Designing a nanobody against a ribonuclease P protein

This site poses a problem of mixed chemistry. Its helices and loops present nonpolar side chains beside carboxylates and amides, so a binder must cover oily surface without stranding polar groups away from water. The target is the ribonuclease P protein component of a Planctomycetota bacterium.

Target sequence: MTSETTNQCLPRNVQLRSKRDYADVYANGVRVRGKYMRIVAAPTTKEVGARMGLSVGRKFESSAVSRNRVRRVLREAFRLQRHQLPALDLILIPNARGRSYRTPIIEDELLQLCADAWSKIEQG

Starting nanobody: QVQLVESGGGLVQPGGSLRLSCAASGSSFRILYSGWYRQAPGKQRELVAHITGGGRTKYADSVKGRFTISRDNAKNTVYLQMNSLKPEDTAVYYCNEFSIDSSSRRGRRRKAYSSWGQGTQVTVSS

Here is the predicted structure of the unmutated complex.
Amino acid sequence: MTSETTNQCLPRNVQLRSKRDYADVYANGVRVRGKYMRIVAAPTTKEVGARMGLSVGRKFESSAVSRNRVRRVLREAFRLQRHQLPALDLILIPNARGRSYRTPIIEDELLQLCADAWSKIEQG
Amino acid sequence: QVQLVESGGGLVQPGGSLRLSCAASGSSFRILYSGWYRQAPGKQRELVAHITGGGRTKYADSVKGRFTISRDNAKNTVYLQMNSLKPEDTAVYYCNEFSIDSSSRRGRRRKAYSSWGQGTQVTVSS
């Protein structure tokens, strides 16, 4: 058995797990946009800290293979960055068709978008 | 960059109290979020409490009513007051701050930073 910490598998407890989790974030969250993605973000009370979900649809990319590659990059970026993020429930929504999604770029943008989101939450 | 130093850990009997401090130094960043996390042996790091720049607080269910997070802006210090301590609270406690550097901006993006302290041990035992 091989355990790979850099693998696309995230612990289940840091993923949004149910339709209710997604619905709660969409209903209560703030939205912020960056170059590669937008996010919907709401404060979490879960002990694990930051949690993530994905919304990668056909409007962004018609090819299932290409969507899965973007999902993999987004998950890997979150897996590597999650301990640096504040305690937010996040839905990551890519919006840059045709761009090459690279893990370090997404890690950096995620940090920036979480800062923007938290600033909006504080405003009210 | 912000440097964080935790203090206030130690050995205490069940039912006792400790006050943890997290002193921030470095530069003039705007603090958006400060949090206390803990990690017990063999377990993953878990959120204990957080406080926002505006003073809003949230707590893990396991510590509600016993722990209080607060901030002294004049001292750039975040505190975790821990009362009614239980053996289950035994862990290394870490502070974390999420901030932005507002001194050097182009366009609409400011550089965001996340900093962690090195941890302070809390042991609750007879």
């Amino acid at each position: 058995m091989t355990s790979e910490t850099t693998n696309q598998c995230l612990p289940r407890n840091v993923q949004l797990r149910s339709k209710r989790d997604y619905a709660d974030v969409y209903a209560n969250g703030v939205r912020v946009r960056g170059k590669y993605m937008r996010i919907v973000a709401a404060p979490t009370t879960k002990e694990v800290g930051a949690r993530m979900g994905l919304s990668v649809g056909r409007k962004f990319e018609s090819s299932a293979v290409s969507r899965n590659r973007v999902r993999r990059v987004l998950r890997e970026a979150f897996r590597l960055q999650r301990h640096q993020l504040p305690a937010l429930d996040l839905i990551l929504i890519p919006n840059a068709r045709g761009r090459s999604y690279r893990t370090p770029i997404i890690e950096d943008e995620l940090l920036q978008l979480c800062a923007d989101a938290w600033s909006k939450i504080e405003q009210g | 960059q912000v440097q964080l130093v935790e203090s206030g850990g130690g050995l205490v009997q069940p039912g006792g109290s400790l006050r943890l401090s997290c002193a921030a130094s470095g530069s003039s960043f705007r603090i958006l979020y400060s949090g206390w996390y803990r990690q017990a042996p063999g377990k993953q790091r878990e959120l204990v409490a957080h406080i926002t720049g505006g003073g809003r607080t949230k707590y893990a269910d396991s510590v509600k009513g016993r722990f209080t997070i607060s901030r002294d802006n004049a001292k750039n210090t975040v505190y975790l007051q821990m009362n009614s301590l239980k053996p289950e609270d035994t862990a290394v406690y870490y502070c974390n701050e999420f901030s932005i550097d507002s001194s050097s901006r182009r366009g609409r993006r400011r550089k965001a930073y996340s900093s962690w302290g090195q941890g302070t041990q809390v042991t609750v035992s007879s």

All structures and outcomes here come from computation, not from experiment. Numbering is sequential along each chain and follows no antibody scheme. Every substitution is in the binder, and each mutant is built on the best design so far, the current lead, which stays unless replaced.

1. The first mutant is Gly54→Lys + Arg106→Pro + Ala112→Val. The Gly54 backbone hydrogen-bonds to target Glu122, Arg106 has no steady contact, and Ala112 in CDR3 rests on target Leu111 and Gln112. Computationally, the mutant binds better than the starting design and becomes the current lead. Val112 also reaches target Ala115, and Lys54 adds packing and a hydrogen bond at target Glu122. Either may help.

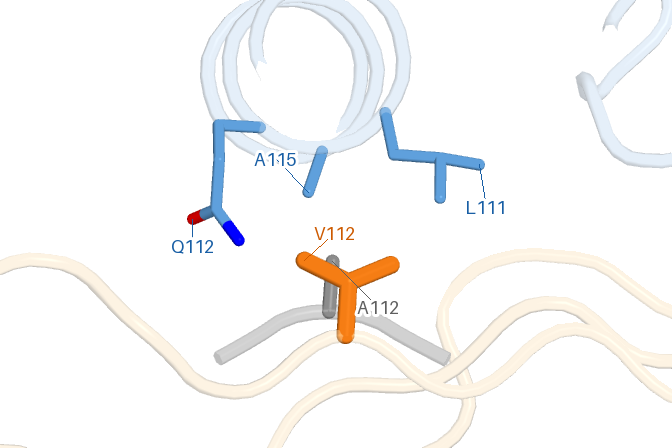
Ala112→Val, with the old side chain gray, the new one orange, and target Leu111, Gln112 and Ala115 blue. Dashes in these pictures mark polar contacts in a single prediction; a bond that most other predictions lack is treated as absent in the text.

2. In Arg30→Gln + Phe98→Met + Arg110→Phe, Arg30 grazes target Ser119, Phe98 in CDR3 covers target Pro86, Cys114 and Ala115, and the Arg110 backbone hydrogen-bonds to target Gln112. If these substitutions are introduced, binding is predicted to weaken. Met98 keeps the same partners but may fill the space less well than a ring, and Phe110 loses the hydrogen bond.

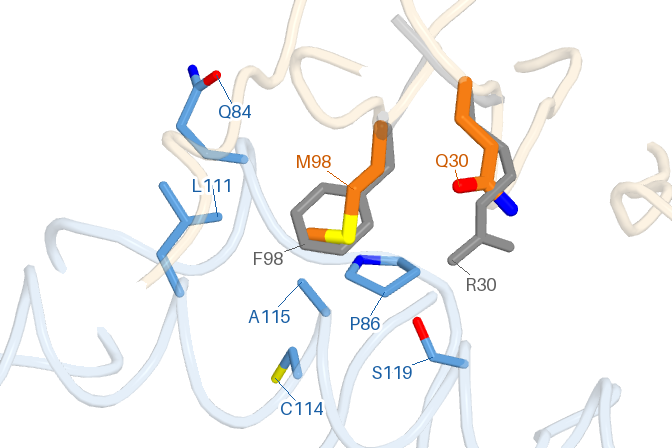
Phe98→Met and Arg30→Gln, with target Pro86, Cys114, Ala115 and Ser119.

3. Thr52→Asn + Gly53→Thr + Arg110→Phe pairs the same Arg110 substitution with changes in CDR2. Thr52 touches target Trp118 and hydrogen-bonds to target Glu122, which Gly53 grazes. The prediction: a worse binder. Thr53 bonds to Glu122 and Phe110 meets target Ala115, but Asn52 loses both the tryptophan contact and its hydrogen bond, which may outweigh those gains.

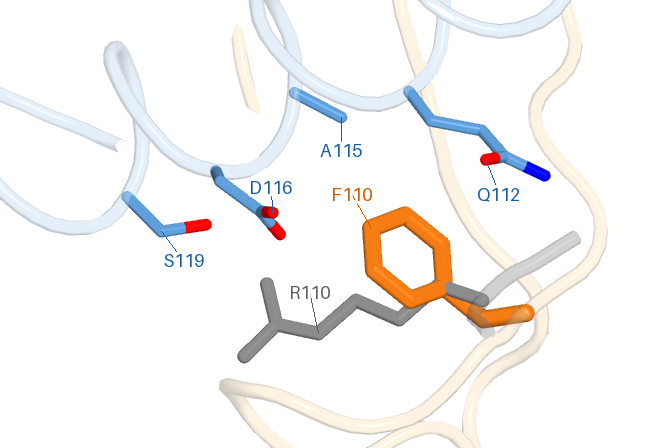
Arg110→Phe, with target Gln112, Ala115 and Asp116.

4. Tyr33→Ala removes a CDR1 ring lying against target Pro86, Ala87 and Trp118. Modeling suggests that the binder loses affinity. Ala33 reaches only Trp118, so the likely cost is leaving the target's proline and alanine uncovered.

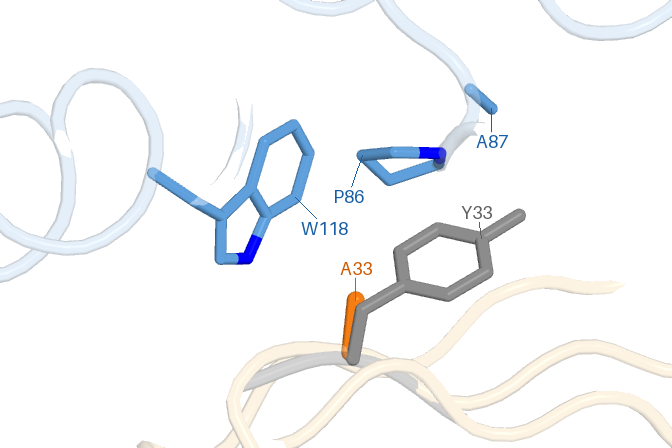
Tyr33→Ala, with target Pro86, Ala87 and Trp118.

5. In Lys58→Thr + Asn96→Leu + Ser114→Leu, Lys58 hydrogen-bonds to the backbone of target Thr44, Asn96 has no steady partner, and Ser114 bonds to both backbone and side chain of target Gln84. This set is predicted to underperform the current lead by far. Thr58 meets target Thr45, Leu96 grazes target Leu85, and Leu114 lies against target Gln84 and Leu111. Packing apparently fails to repay the lost hydrogen bonds.

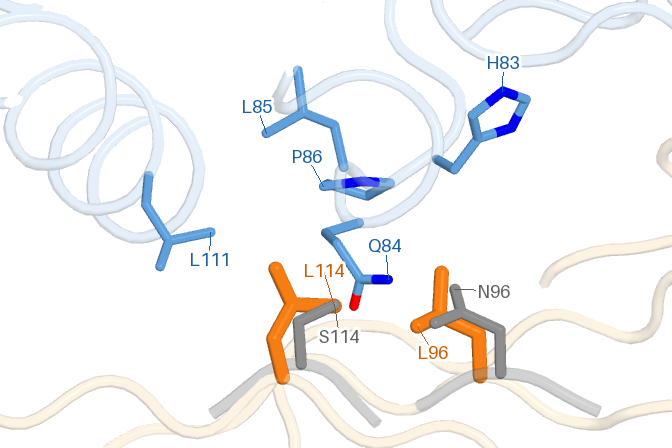
Ser114→Leu and Asn96→Leu, with target Gln84, Leu85 and Leu111.

6. Thr52→Ser takes a methyl group from the residue contacting target Trp118 and Glu122. The computed outcome is an improvement, and this mutant becomes the current lead. Ser52 keeps the tryptophan contact and the hydrogen bond to Glu122. Binder His50 now meets Trp118, and binder Tyr33 bonds to the backbone of target Ala87, suggesting that a smaller residue lets its neighbors settle.

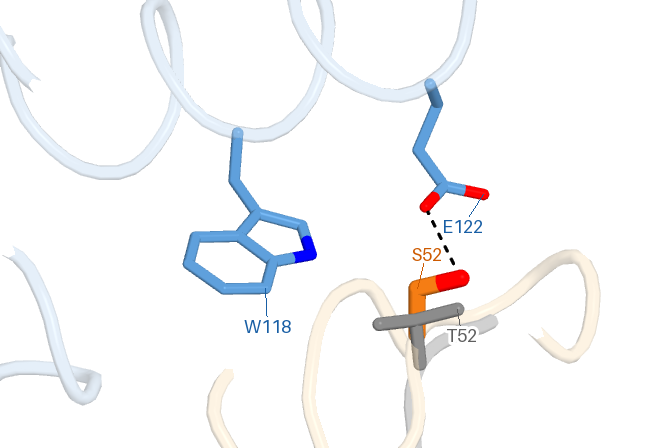
Thr52→Ser, with target Trp118 and Glu122.

7. Gly53→Asn adds a side chain where glycine only brushes target Glu122. Computationally, the mutant binds less favorably than the current lead. Asn53 gains no real contact, so the contacts leave the decline unexplained. The loop may need glycine's backbone freedom.

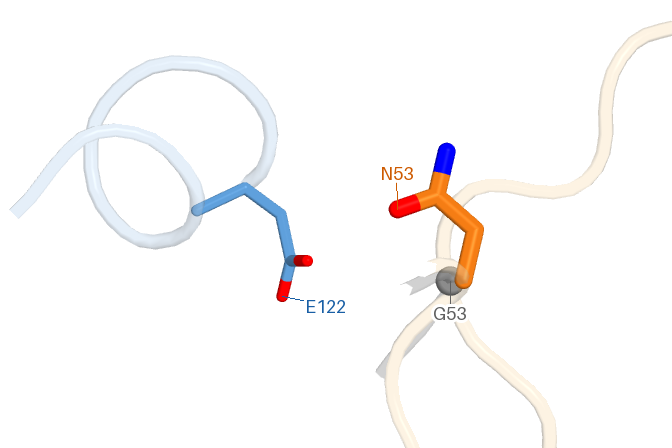
Gly53→Asn beside target Glu122.

8. In Tyr33→Glu + Arg56→Lys + Thr57→Ala, Tyr33 covers target Pro86, Ala87 and Trp118, Arg56 hydrogen-bonds to the backbone of target Ile121, and Thr57 has no steady contact. With these substitutions, binding is expected to stay about the same, and the current lead stands. Lys56 loses the bond. Unlike alanine, Glu33 still reaches Pro86 and bonds to the Ala87 backbone, so reach may matter more here than aromaticity.

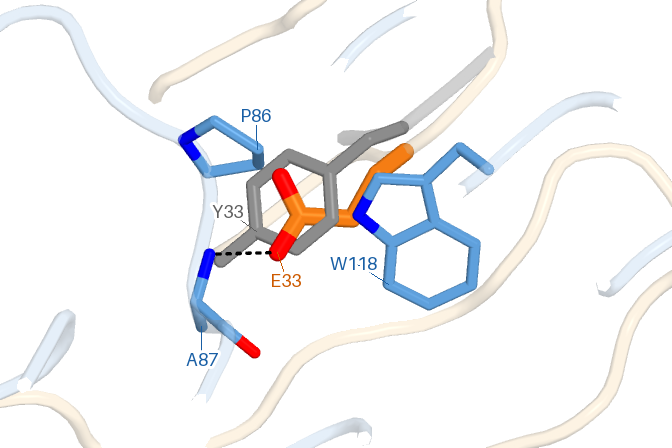
Tyr33→Glu, with target Pro86, Ala87 and Trp118.

9. Leu32→Thr + Lys58→Asn + Arg110→Leu alters all three CDRs. Leu32 sits on target Ala115 and Trp118, Lys58 lies along target Pro43 and Thr45, and Arg110 forms a salt bridge with target Asp116. The prediction: a far worse binder. Thr32 and Leu110 scarcely reach the target, and Asn58 keeps only Thr45. Lost nonpolar packing and lost charge pairing may both contribute.

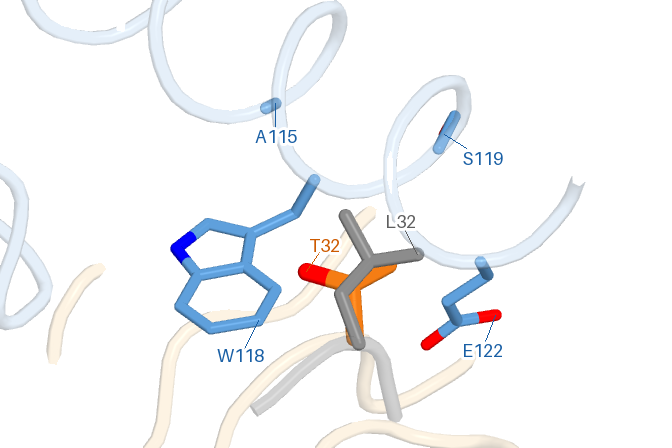
Leu32→Thr, with target Ala115, Trp118 and Glu122.

10. Leu32→Tyr + Phe98→Asn + Ile100→Val changes residues around target Ala115, which Leu32 and Phe98 cover and Ile100 grazes. Modeling suggests a large loss of affinity. The binder shifts, with Tyr32 against target Trp118 and Glu122, Asn98 against Trp118, and Val100 out of contact. A small amide is probably a poor replacement for phenylalanine on this nonpolar patch.

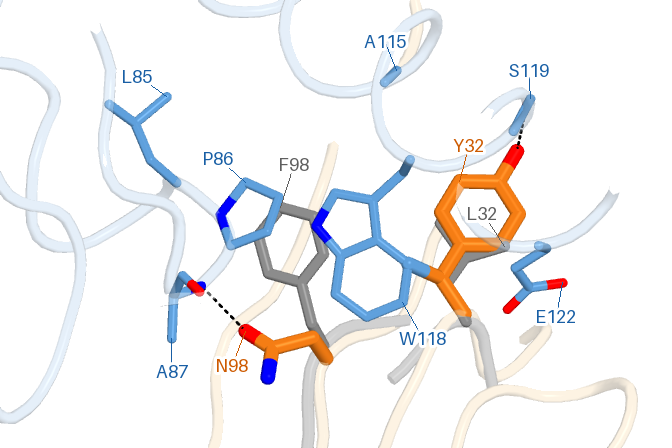
Phe98→Asn and Leu32→Tyr near target Pro86, Ala115 and Trp118, with the old binder superimposed on the new pose.

11. In Ser52→Asn + Arg110→Ile + Val112→Ala, Ser52 hydrogen-bonds to target Glu122, Arg110 pairs with target Asp116, and Val112 covers target Leu111, Gln112 and Ala115. This set falls far below the current lead in predicted binding. Asn52 loses the hydrogen bond, Ile110 offers only a backbone bond to Gln112, and Ala112 hardly reaches its partners. The grip on this helix seems to loosen at several points.

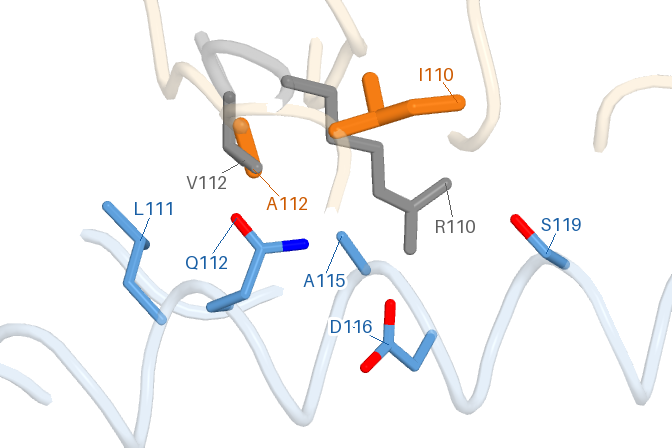
Val112→Ala and Arg110→Ile, with target Leu111, Gln112, Ala115 and Asp116.

12. Gly53→Asp replaces the glycine that skims target Glu122. The computed outcome is a decline. Asp53 makes no firmer contact. Charge repulsion is possible, but neutral asparagine also fares worse, which points to a preference for glycine itself.

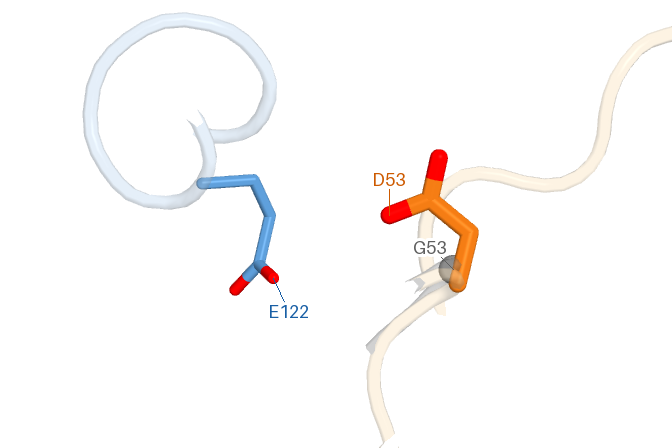
Gly53→Asp beside target Glu122.

13. In Leu32→Val + Tyr59→Glu + Val112→Ala, Leu32 and Val112 both contact target Ala115, while Tyr59 brushes target Thr45. Computationally, the mutant binds far less favorably than the current lead. Val32 keeps only target Trp118, Ala112 keeps only target Leu111, and Glu59 has no steady partner. The shortened side chains probably cover the helix too thinly.

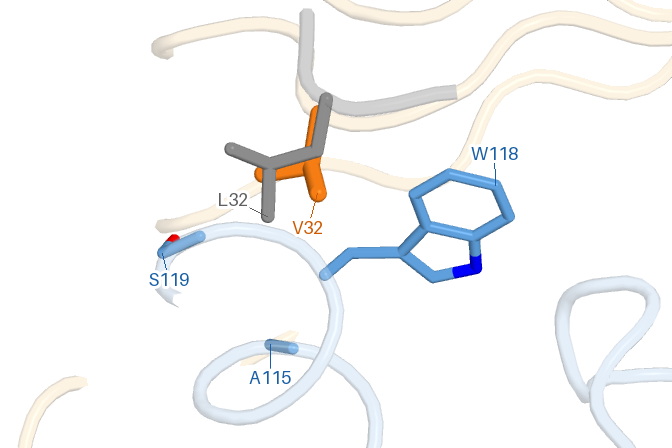
Leu32→Val, with target Ala115, Trp118 and Ser119.

14. In Arg56→Ile + Lys58→Gly + Tyr113→Gln, Arg56 bonds to the backbone of target Ile121, Lys58 rests on target Pro43 and Thr45, and Tyr113 has no steady contact. If these substitutions are introduced, binding is predicted to improve, so the mutant becomes the current lead. Ile56 packs against Ile121, a natural nonpolar pairing. Yet Gly58 only grazes Thr45, Gln113 stays free, and binder Leu32 loses target Trp118, so the contacts do not readily explain the gain.

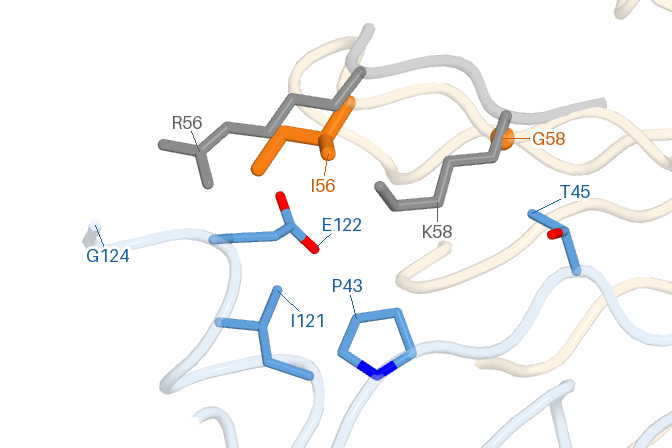
Arg56→Ile and Lys58→Gly, with target Pro43, Thr45 and Ile121.

15. In Ser52→Thr + Arg109→Ser + Val112→Leu, Ser52 touches target Trp118 and Glu122, Arg109 has no steady partner, and Val112 covers target Leu111, Gln112 and Ala115. The prediction: a far worse binder. Thr52 and Leu112 keep those partners, and Thr52 even adds a hydrogen bond, so contacts explain little. Threonine reverses the gain of mutant 6, and leucine may crowd the helix.

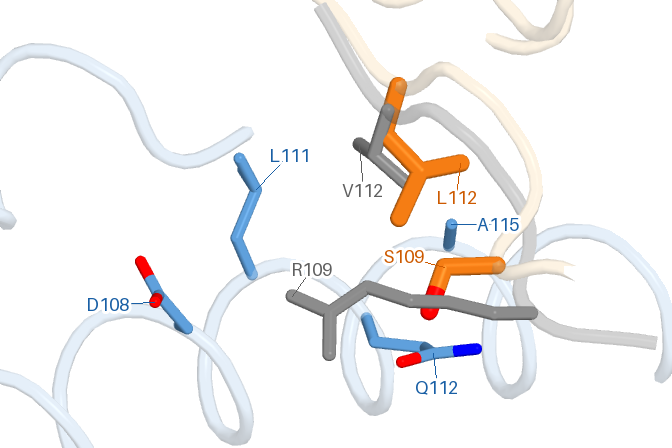
Val112→Leu and Arg109→Ser, with target Asp108, Leu111, Gln112 and Ala115.

16. Ser52→Lys + Arg110→Ser + Ser114→Gln replaces Ser52 at target Trp118 and Glu122, Arg110 at target Gln112 and Asp116, and Ser114 at target Gln84. Modeling suggests a large loss of affinity. No reliable binding geometry emerges, so the new contacts are unknown. Longer side chains may not fit where the serines sit, and Ser110 cannot form a salt bridge.

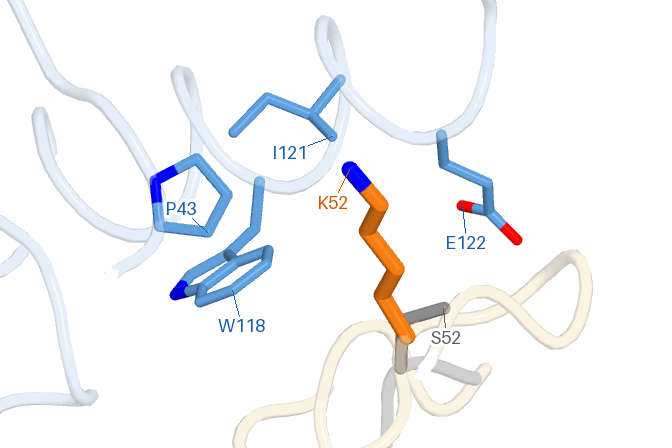
Ser52→Lys, with target Trp118, Ile121 and Glu122.

17. In Leu32→Tyr + Ser52→Asn + Phe98→Arg, Leu32 touches target Ala115, Ser52 meets target Trp118 and Glu122, and Phe98 covers target Pro86, Leu111, Cys114 and Ala115. This set is predicted to trail the current lead by a wide margin. The mutant cannot be placed with confidence. Burying arginine's charge in a nonpolar patch is one plausible cost.

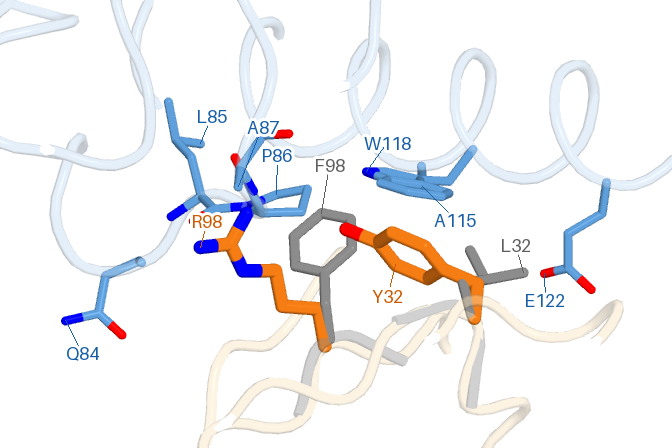
Phe98→Arg and Leu32→Tyr near target Pro86, Ala115 and Trp118, with the mutant superimposed on the earlier design's pose.

18. Ile56→Thr puts a smaller, polar residue where isoleucine meets target Ile121. The computed outcome is essentially no change, and the current lead stands. Thr56 has no steady contact, suggesting that packing at this position contributes little.

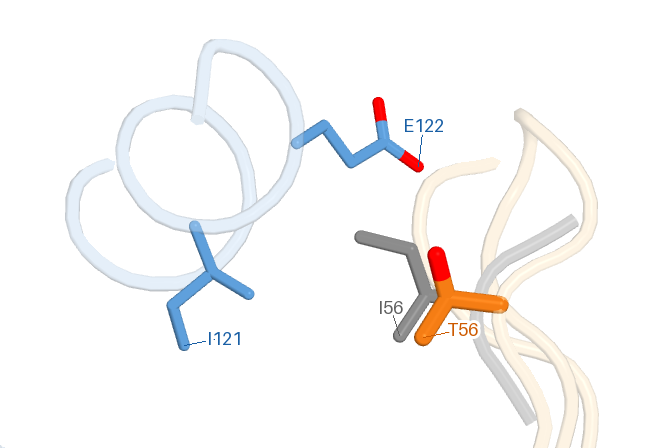
Ile56→Thr, with target Ile121 and Glu122.

The best design is mutant 14, which is predicted to bind far better than the starting nanobody, with a confidently modeled interface. It carries Thr52→Ser + Gly54→Lys + Arg56→Ile + Lys58→Gly + Arg106→Pro + Ala112→Val + Tyr113→Gln.

Final sequence: QVQLVESGGGLVQPGGSLRLSCAASGSSFRILYSGWYRQAPGKQRELVAHISGKGITGYADSVKGRFTISRDNAKNTVYLQMNSLKPEDTAVYYCNEFSIDSSSRPGRRRKVQSSWGQGTQVTVSS

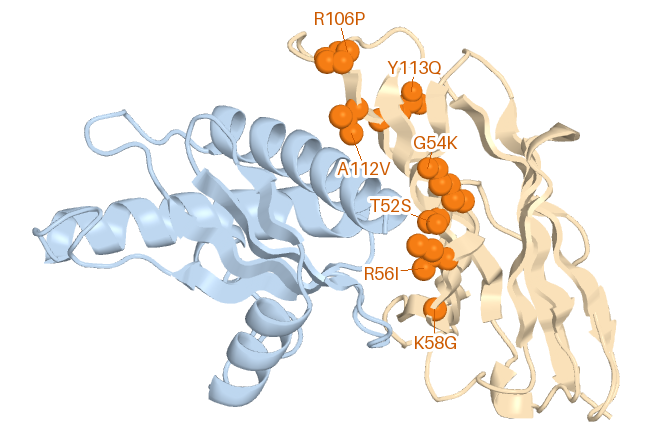
The final complex, with the target pale blue, the binder pale orange, and side chains that differ from the start as orange spheres.

For this target, the predictions favor a closely fitted nonpolar center. Binder Phe98 covers target Pro86, Leu111, Cys114 and Ala115, supported at Ala115 by binder Leu32 and Val112. Binder position 33 needs enough length to reach target Pro86 and Ala87, as tyrosine does. Around this center, the predictions favor a small Ser52 against target Trp118 and Glu122, glycine at 53, Ser114 hydrogen-bonded to target Gln84, and Arg110 paired with target Asp116. Binder Lys54 adds contact with target Glu122, while position 56 is tolerant and 58 can do without a side chain.

The predictions disfavor polar or charged residues at binder position 98, resizing Leu32 or Val112, enlarging the residues at 52, 53 or 114, cutting Tyr33 back to alanine, and giving up Arg110. Single substitutions support the conclusions at 33, 52, 53 and 56, whereas the rest are inferred from combined substitutions and are less certain.